Mutating a nanobody against a DUF1653 domain-containing protein

The target was a DUF1653 domain-containing protein, and the sequence used may represent just one domain of it. The site lay mostly on beta strands, where hydrophobic side chains mixed with histidines and other polar residues, and extended to a short loop and the acidic end of the chain.

Target sequence: MLHPVNQPVDLEAVFPARAPYPRPTGFRWQGRRYRVEEVHLVHERREGATRLLLYSVTADGALIQLLYDSSRARWYLDGVYVEEG

The binder was a nanobody, a single antibody domain of 120 residues with three variable loops, CDR1, CDR2 and CDR3.

Starting sequence: QVQLVESGGGLVQAGGSLRLSCAASGSTSSAILTGWYRQAPGKQRELVAAINTDGDTSYGDFVKGRFTISRGNAKNTVYLQMNSLSVEDTAVYYCAAKYVDSGHRFKTYWGQGTQVTVSS

Predicted complex (target, then binder):
Amino acid sequence: MLHPVNQPVDLEAVFPARAPYPRPTGFRWQGRRYRVEEVHLVHERREGATRLLLYSVTADGALIQLLYDSSRARWYLDGVYVEEG
Amino acid sequence: QVQLVESGGGLVQAGGSLRLSCAASGSTSSAILTGWYRQAPGKQRELVAAINTDGDTSYGDFVKGRFTISRGNAKNTVYLQMNSLSVEDTAVYYCAAKYVDSGHRFKTYWGQGTQVTVSS
């Protein structure tokens, strides 16, 4: 289950010349730096005129979702996948 | 433990279609992420398609609209519909599923693979 966080993060990304999406590589959250180890899924969501890209990634052992707001050029930690006990 | 079993592979003529299935057993919860990967001899494994629990999907660039990933009604089976196959699609296709593990952040399970061979 995705536990929402919805917090902006400082994020490092590469914009490859021959790929459709930027590739996140690392970010800072709550005073720690996380390295993005693998991007597993990227999908798009539209909210009005805004196009959002959502990345399911492994970062330092966590499975998380990052959100890129392309209209504002801002990155967010959207949520963390957690076990439902 | 979770076990993944792929099926539906085989020999098909170029331009033809195949439907691969990935059935999961041994877990009461749905996988957070399920993906299809492929590997041809001498090449690196590459992502073909992925689907999450909300039904969001993504595809490798080489797919070009020809393949569709979907989830079955019971959420324990994931399909890959492959249309307009070409010789370049010849590979072993693997499914992989990621689950949250209480003793681990997540755990990835792999199937043993199913061969797809496309003849001209």

All structures and changes in binding described here came from computer prediction, with nothing measured at the bench. Residues are numbered sequentially along each chain, without an antibody numbering scheme.

In the starting model, CDR1 placed I32 against the target's L63 and Y81, and L33 against its H40, L41, S56 and L63. In CDR2, A50, N52 and S58 gathered around target L41, while D56 hydrogen-bonded to target H43. CDR3 contributed K98, V100 and F106. This design was the first template, meaning the best design so far, from which each candidate was made and against which it was judged.

The first candidate, D56→Y + S58→Y + V100→R, underperformed in silico. In the template, D56 held target H43, S58 lay against target L41 and V42, and V100 rested on target Y81, V82 and E83. The variant could not be placed reliably, so its contacts were unknown. All three replacements were larger and may have crowded the interface, but none could be blamed individually.

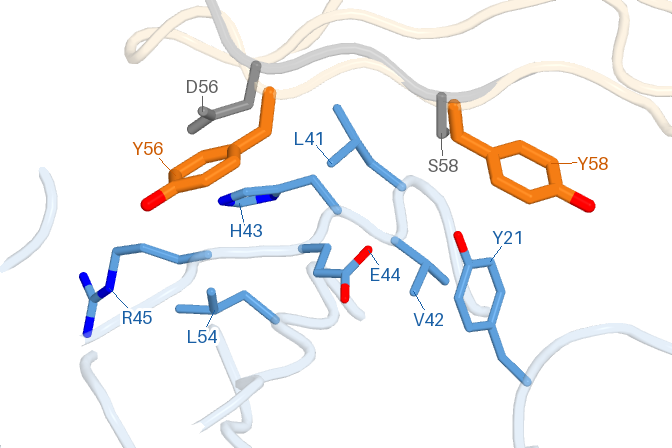
S58→Y and D56→Y overlaid near target L41, V42 and H43, with old side chains in gray, new ones in orange and target residues in blue. Each close-up shows one of several predicted models, with close polar atoms joined by dashes; the text counts only contacts that most of the models share.

H104→G, in CDR3, came out ahead in the prediction and became the template. The histidine had made no steady contact, and the glycine only grazed the target around G61 to L63, Y81 and V82. The gains appeared nearby: binder V100 reached target L63, and binder D101 formed a backbone hydrogen bond with target E83, although binder S58 lost its packing on target V42. Glycine has no side chain and allows unusual backbone angles, which may have let the loop settle closer.

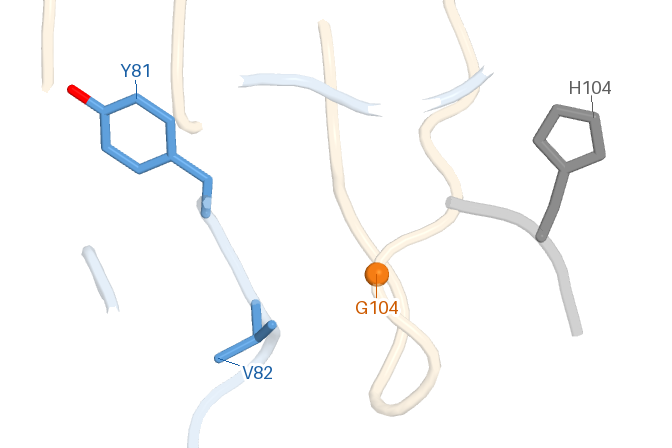
H104→G in an overlay, with target Y81 and V82.

With S102→N, in the same loop, the nanobody was less likely to bind, by the model. The serine had only brushed target E83, and the asparagine variant had no dependable pose. So faint a contact did not explain the decline.

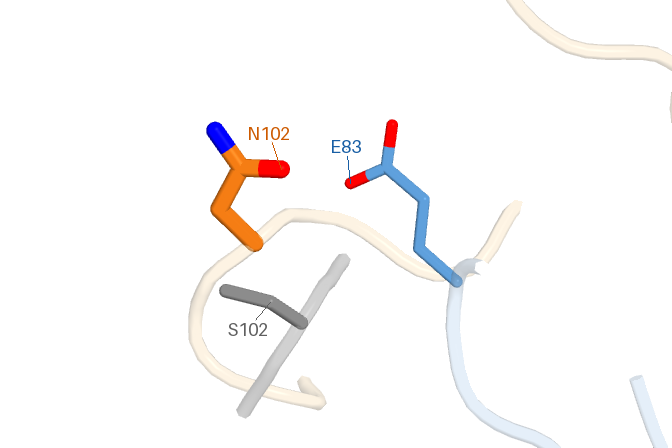
S102→N overlaid beside target E83.

D56→S, in CDR2, was strongly disfavored by the calculation. The aspartate had both packed against target H43 and hydrogen-bonded to it, and without it the model found no convincing arrangement of the complex. Serine is shorter and uncharged, so it probably could not replace a carboxylate as the histidine's partner. Because this mutation came alone, it was direct evidence that the prediction depended on D56.

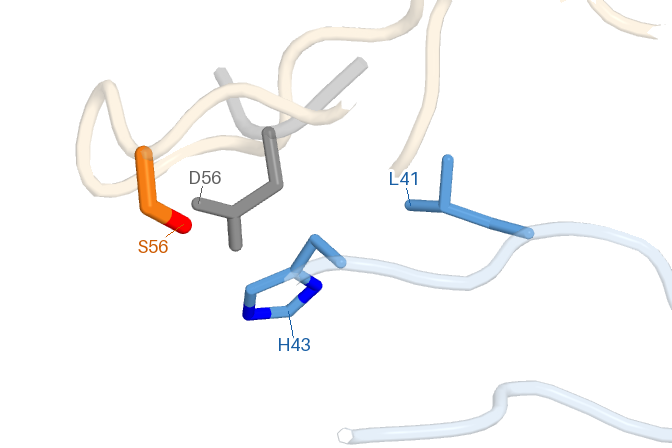
D56→S with target L41 and H43.

For L33→Y + A50→H + K98→S, one mutation in each loop, the modelled interaction got much weaker. Binder L33 and A50 had shared target L41, while K98 lay along target H40, T58 and L63. No trustworthy pose emerged afterward. Bulky rings near L41 and the loss of lysine's long carbon chain were both plausible causes.

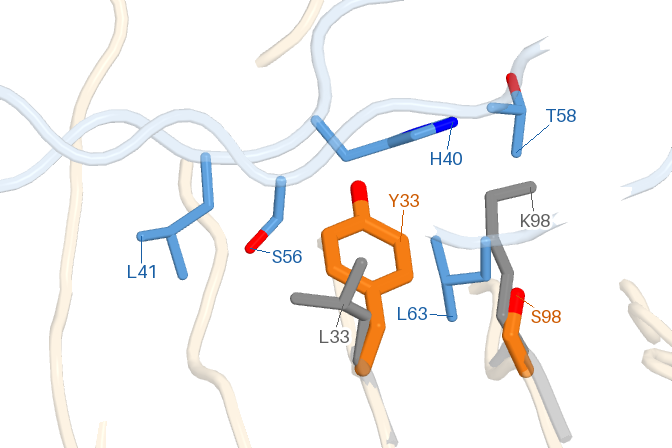
L33→Y and K98→S overlaid among target H40, L41, S56, T58 and L63.

The combination A50→K + D56→Y + G104→W fell far behind in the prediction. It put a long, charged side chain where alanine had met target L41, removed the aspartate paired with target H43, and placed the largest residue where glycine had skimmed the surface. The new pose was uncertain, and any of the three could have been responsible.

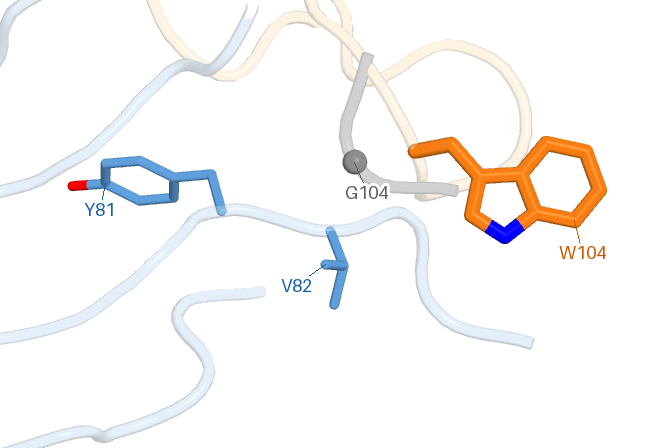
G104→W overlaid near target Y81 and V82.

I51→F, in CDR2, underperformed by a wide margin in silico. The isoleucine had scarcely touched target L41, and the variant could not be positioned with confidence, so the contacts offered little explanation. This position usually points into a nanobody's own core, where a larger ring might have displaced the neighboring A50 and N52.

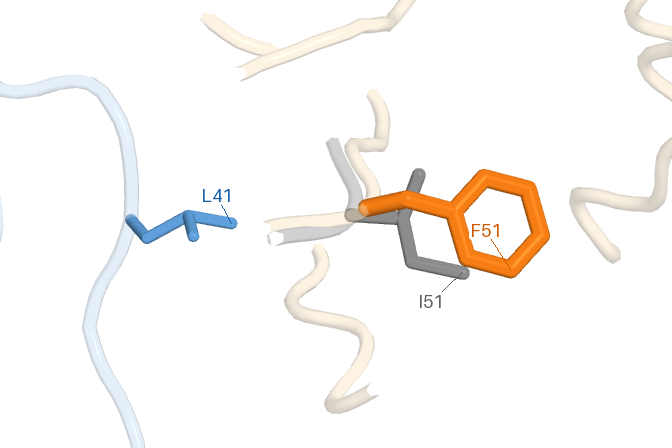
I51→F next to target L41.

T57→S + F106→L was strongly favored by the calculation, and both mutations entered the template. In CDR2, position 57 stayed at the fringe of target L41, V42 and H43. In CDR3, phenylalanine had packed against target T58, G61 and A62, whereas leucine met T58 and L63 and kept the backbone hydrogen bond to G61. Binder D101 lost its backbone bond to target E83. Leucine against leucine is a reasonable hydrophobic match, but these modest shifts did not account for so large a gain or reveal which mutation supplied it.

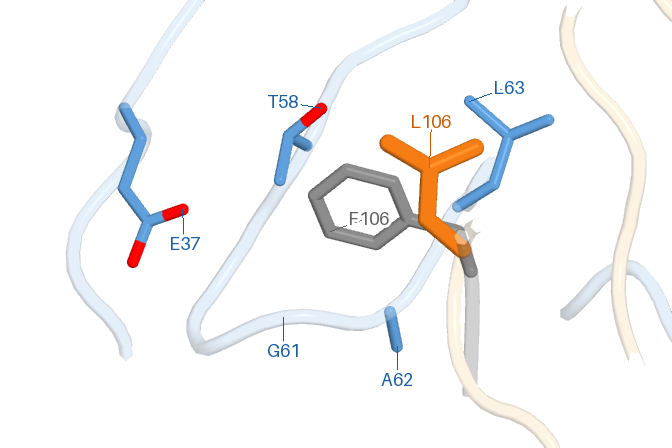
F106→L with target T58, G61, A62 and L63.

L33→I, in CDR1, made the modelled interaction stronger and was carried forward. Isoleucine kept the leucine's contacts with target H40 and L41 but gave up those with S56 and L63. Meanwhile, binder K98 gained a salt bridge to target E38 and a hydrogen bond to target H40. Moving the side chain's branch point may have left the lysine better placed, an example of how a residue can touch less of the target while a neighbor does more.

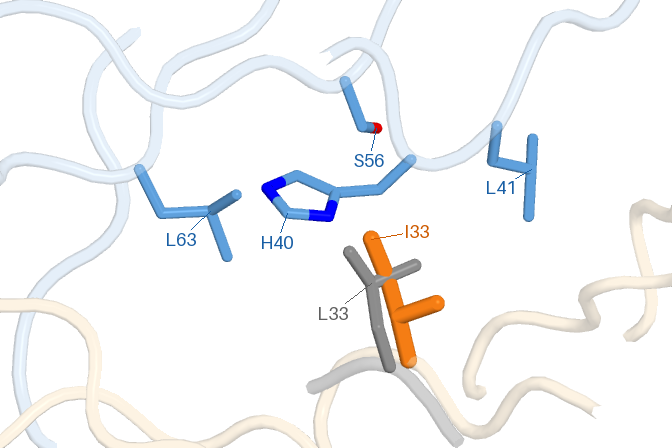
L33→I among target H40, L41, S56 and L63.

The CDR2 candidate A50→E + N52→Q was far less likely to bind, by the model. Both original residues had rested on target L41, and their replacements yielded no reliable pose. Burying a glutamate against leucine would strip water from a charge without offering it a partner, though the longer glutamine may also have fitted poorly.

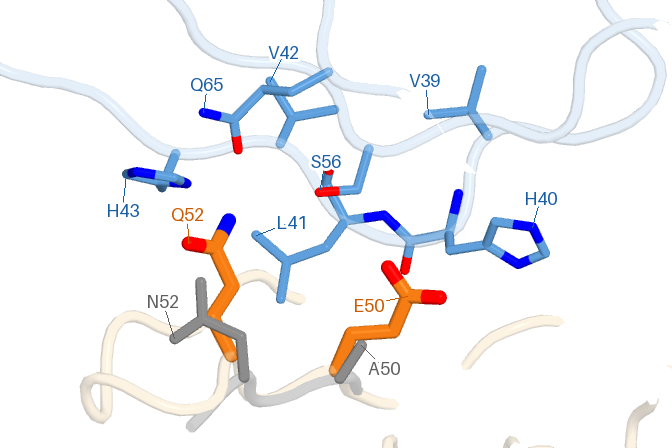
A50→E and N52→Q overlaid near target H40, L41, V42 and H43.

In CDR3, D101→N + L106→W came out well behind in the prediction. Position 101 only grazed target E83 before and after. Tryptophan spread across target T58, G61, A62 and L63, but the leucine's backbone hydrogen bond to G61 disappeared, as did the salt bridge between binder K98 and target E38. The large ring may have covered more surface at the cost of backbone alignment, although the charge lost at 101 could also have mattered.

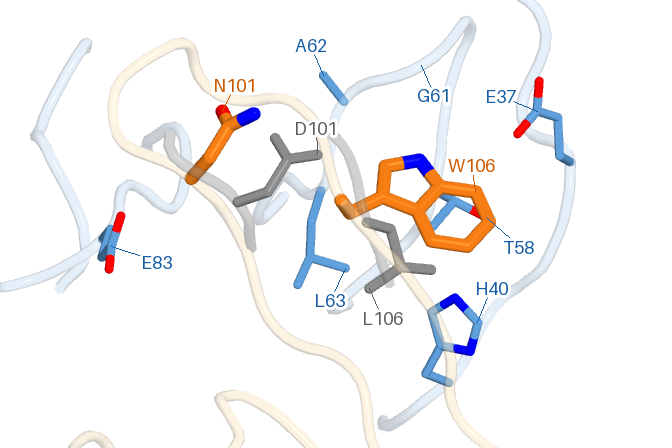
L106→W and D101→N with target T58, G61, A62, L63 and E83.

A50→V + S58→G + L106→F outperformed the template in silico and replaced it. Valine stayed on target L41, offering more hydrophobic surface than alanine. Glycine gave up the hydrogen bond that serine had been making to the backbone of target V42. The restored phenylalanine lay against target H40, T58 and L63 and kept the backbone bond to G61. Farther away, binder S30 and I32 closed onto target E84, with S30 adding a backbone hydrogen bond, while the K98 salt bridge to target E38 was lost. Fuller packing and the new CDR1 contacts may have outweighed the losses, but the credit belonged to the three mutations together.

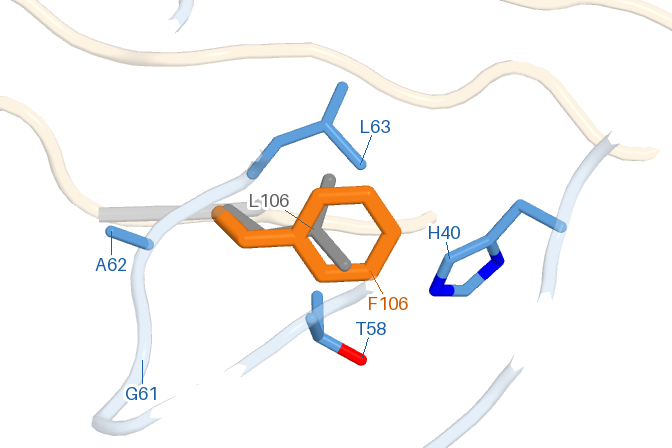
L106→F with target H40, T58, G61, A62 and L63.

After G104→T + F106→N, the modelled interaction became much weaker. Threonine made no steady contact where glycine had skimmed target G61 and A62. Asparagine hydrogen-bonded to the backbone of target G61 and touched L63, but lacked the ring's packing on H40 and T58. Binder S30 and I32 also let go of target E84. A small polar residue probably covered this patch poorly, and threonine may have restricted the loop.

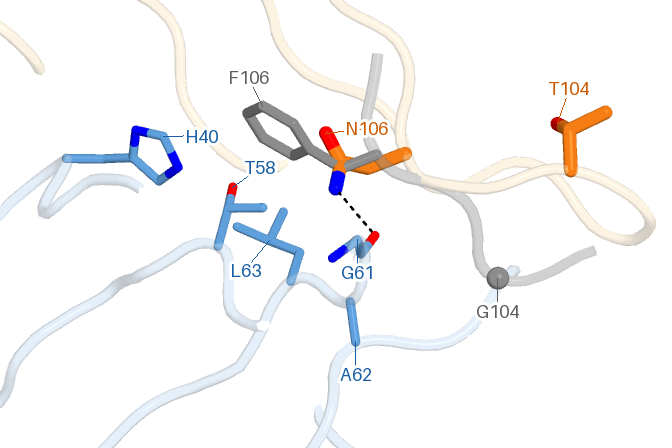
F106→N and G104→T near target H40, T58, G61, A62 and L63.

S30→Y + V50→E was heavily disfavored by the calculation. In the template, S30 in CDR1 had engaged target E84 and V50 had sat on target L41; the variant had no clear placement. Glutamate at 50 was again a suspect, being a poor partner for leucine, but it had again arrived with another mutation.

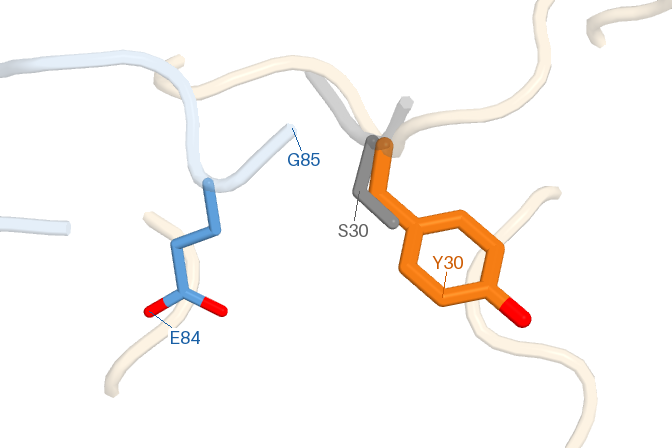
S30→Y beside target E84 and G85.

S30→G came out about level in the prediction, and the template kept its serine. Glycine only brushed target E84, where serine had packed and formed a backbone hydrogen bond. That bond apparently contributed little, perhaps because it involved the exposed end of the target chain.

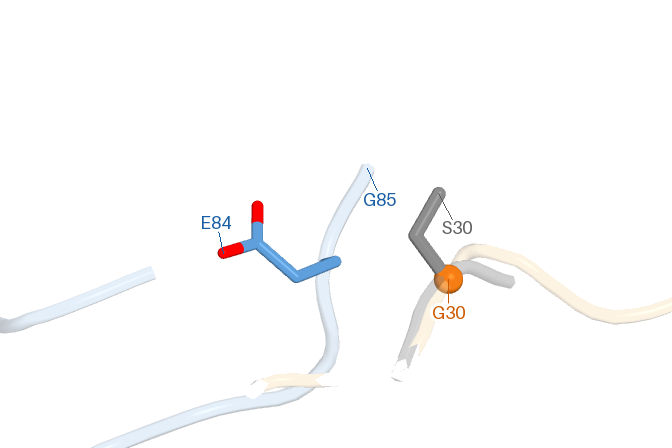
S30→G beside target E84 and G85.

S102→T + G104→L left the nanobody much less likely to bind, by the model. The original CDR3 residues had made only glancing contact, S102 with target E83 and G104 with target G61 and A62, and the variant's pose was unresolved. As with the other larger residues tried at these positions, the cost may have come from altering the loop's shape.

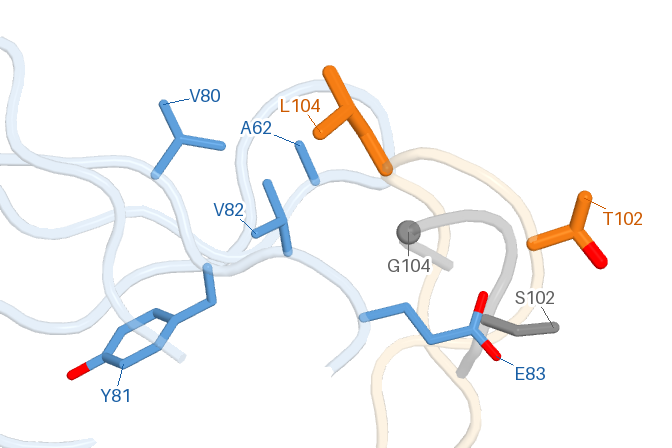
G104→L and S102→T overlaid near target A62, Y81, V82 and E83.

The best design overall was the template produced by A50→V + S58→G + L106→F. It differed from the start by L33→I + A50→V + T57→S + S58→G + H104→G, with position 106 back at phenylalanine. It came out far ahead of the start in the prediction, with a confidently modelled interface.

Final sequence: QVQLVESGGGLVQAGGSLRLSCAASGSTSSAIITGWYRQAPGKQRELVAVINTDGDSGYGDFVKGRFTISRGNAKNTVYLQMNSLSVEDTAVYYCAAKYVDSGGRFKTYWGQGTQVTVSS

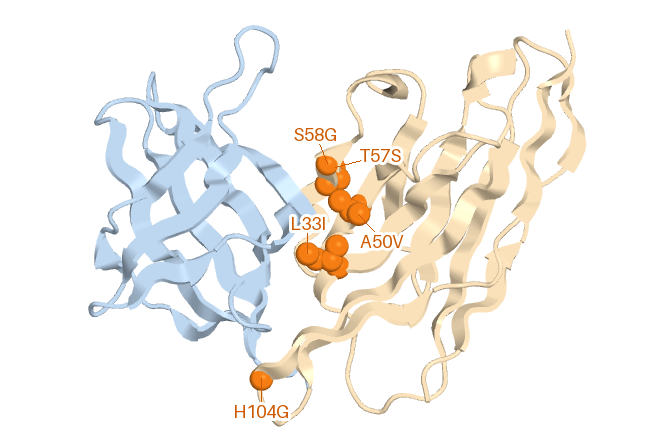
The whole final complex, with the target in pale blue, the binder in pale orange and side chains that differ from the start as orange spheres.

Against this target, the predictions favored compact hydrophobic packing supported by well-placed polar groups. On the binder, that meant a small nonpolar residue at 50 alongside N52 on target L41, isoleucine over leucine at 33, and I32 and V100 on target L63 and Y81. Aspartate at 56 paired with target H43, and lysine at 98 with target H40. Position 106 suited phenylalanine or leucine, covering target L63 while bonding to the backbone of target G61. Glycine at 104, serine at 102 and isoleucine at 51 were preferred despite making little contact, whereas the S30 backbone bond appeared dispensable.

The predictions argued against replacing D56 or enlarging positions 51, 102 and 104. On the less direct evidence of combined mutations, they also disfavored charged or bulky residues at 50, and tryptophan or asparagine at 106.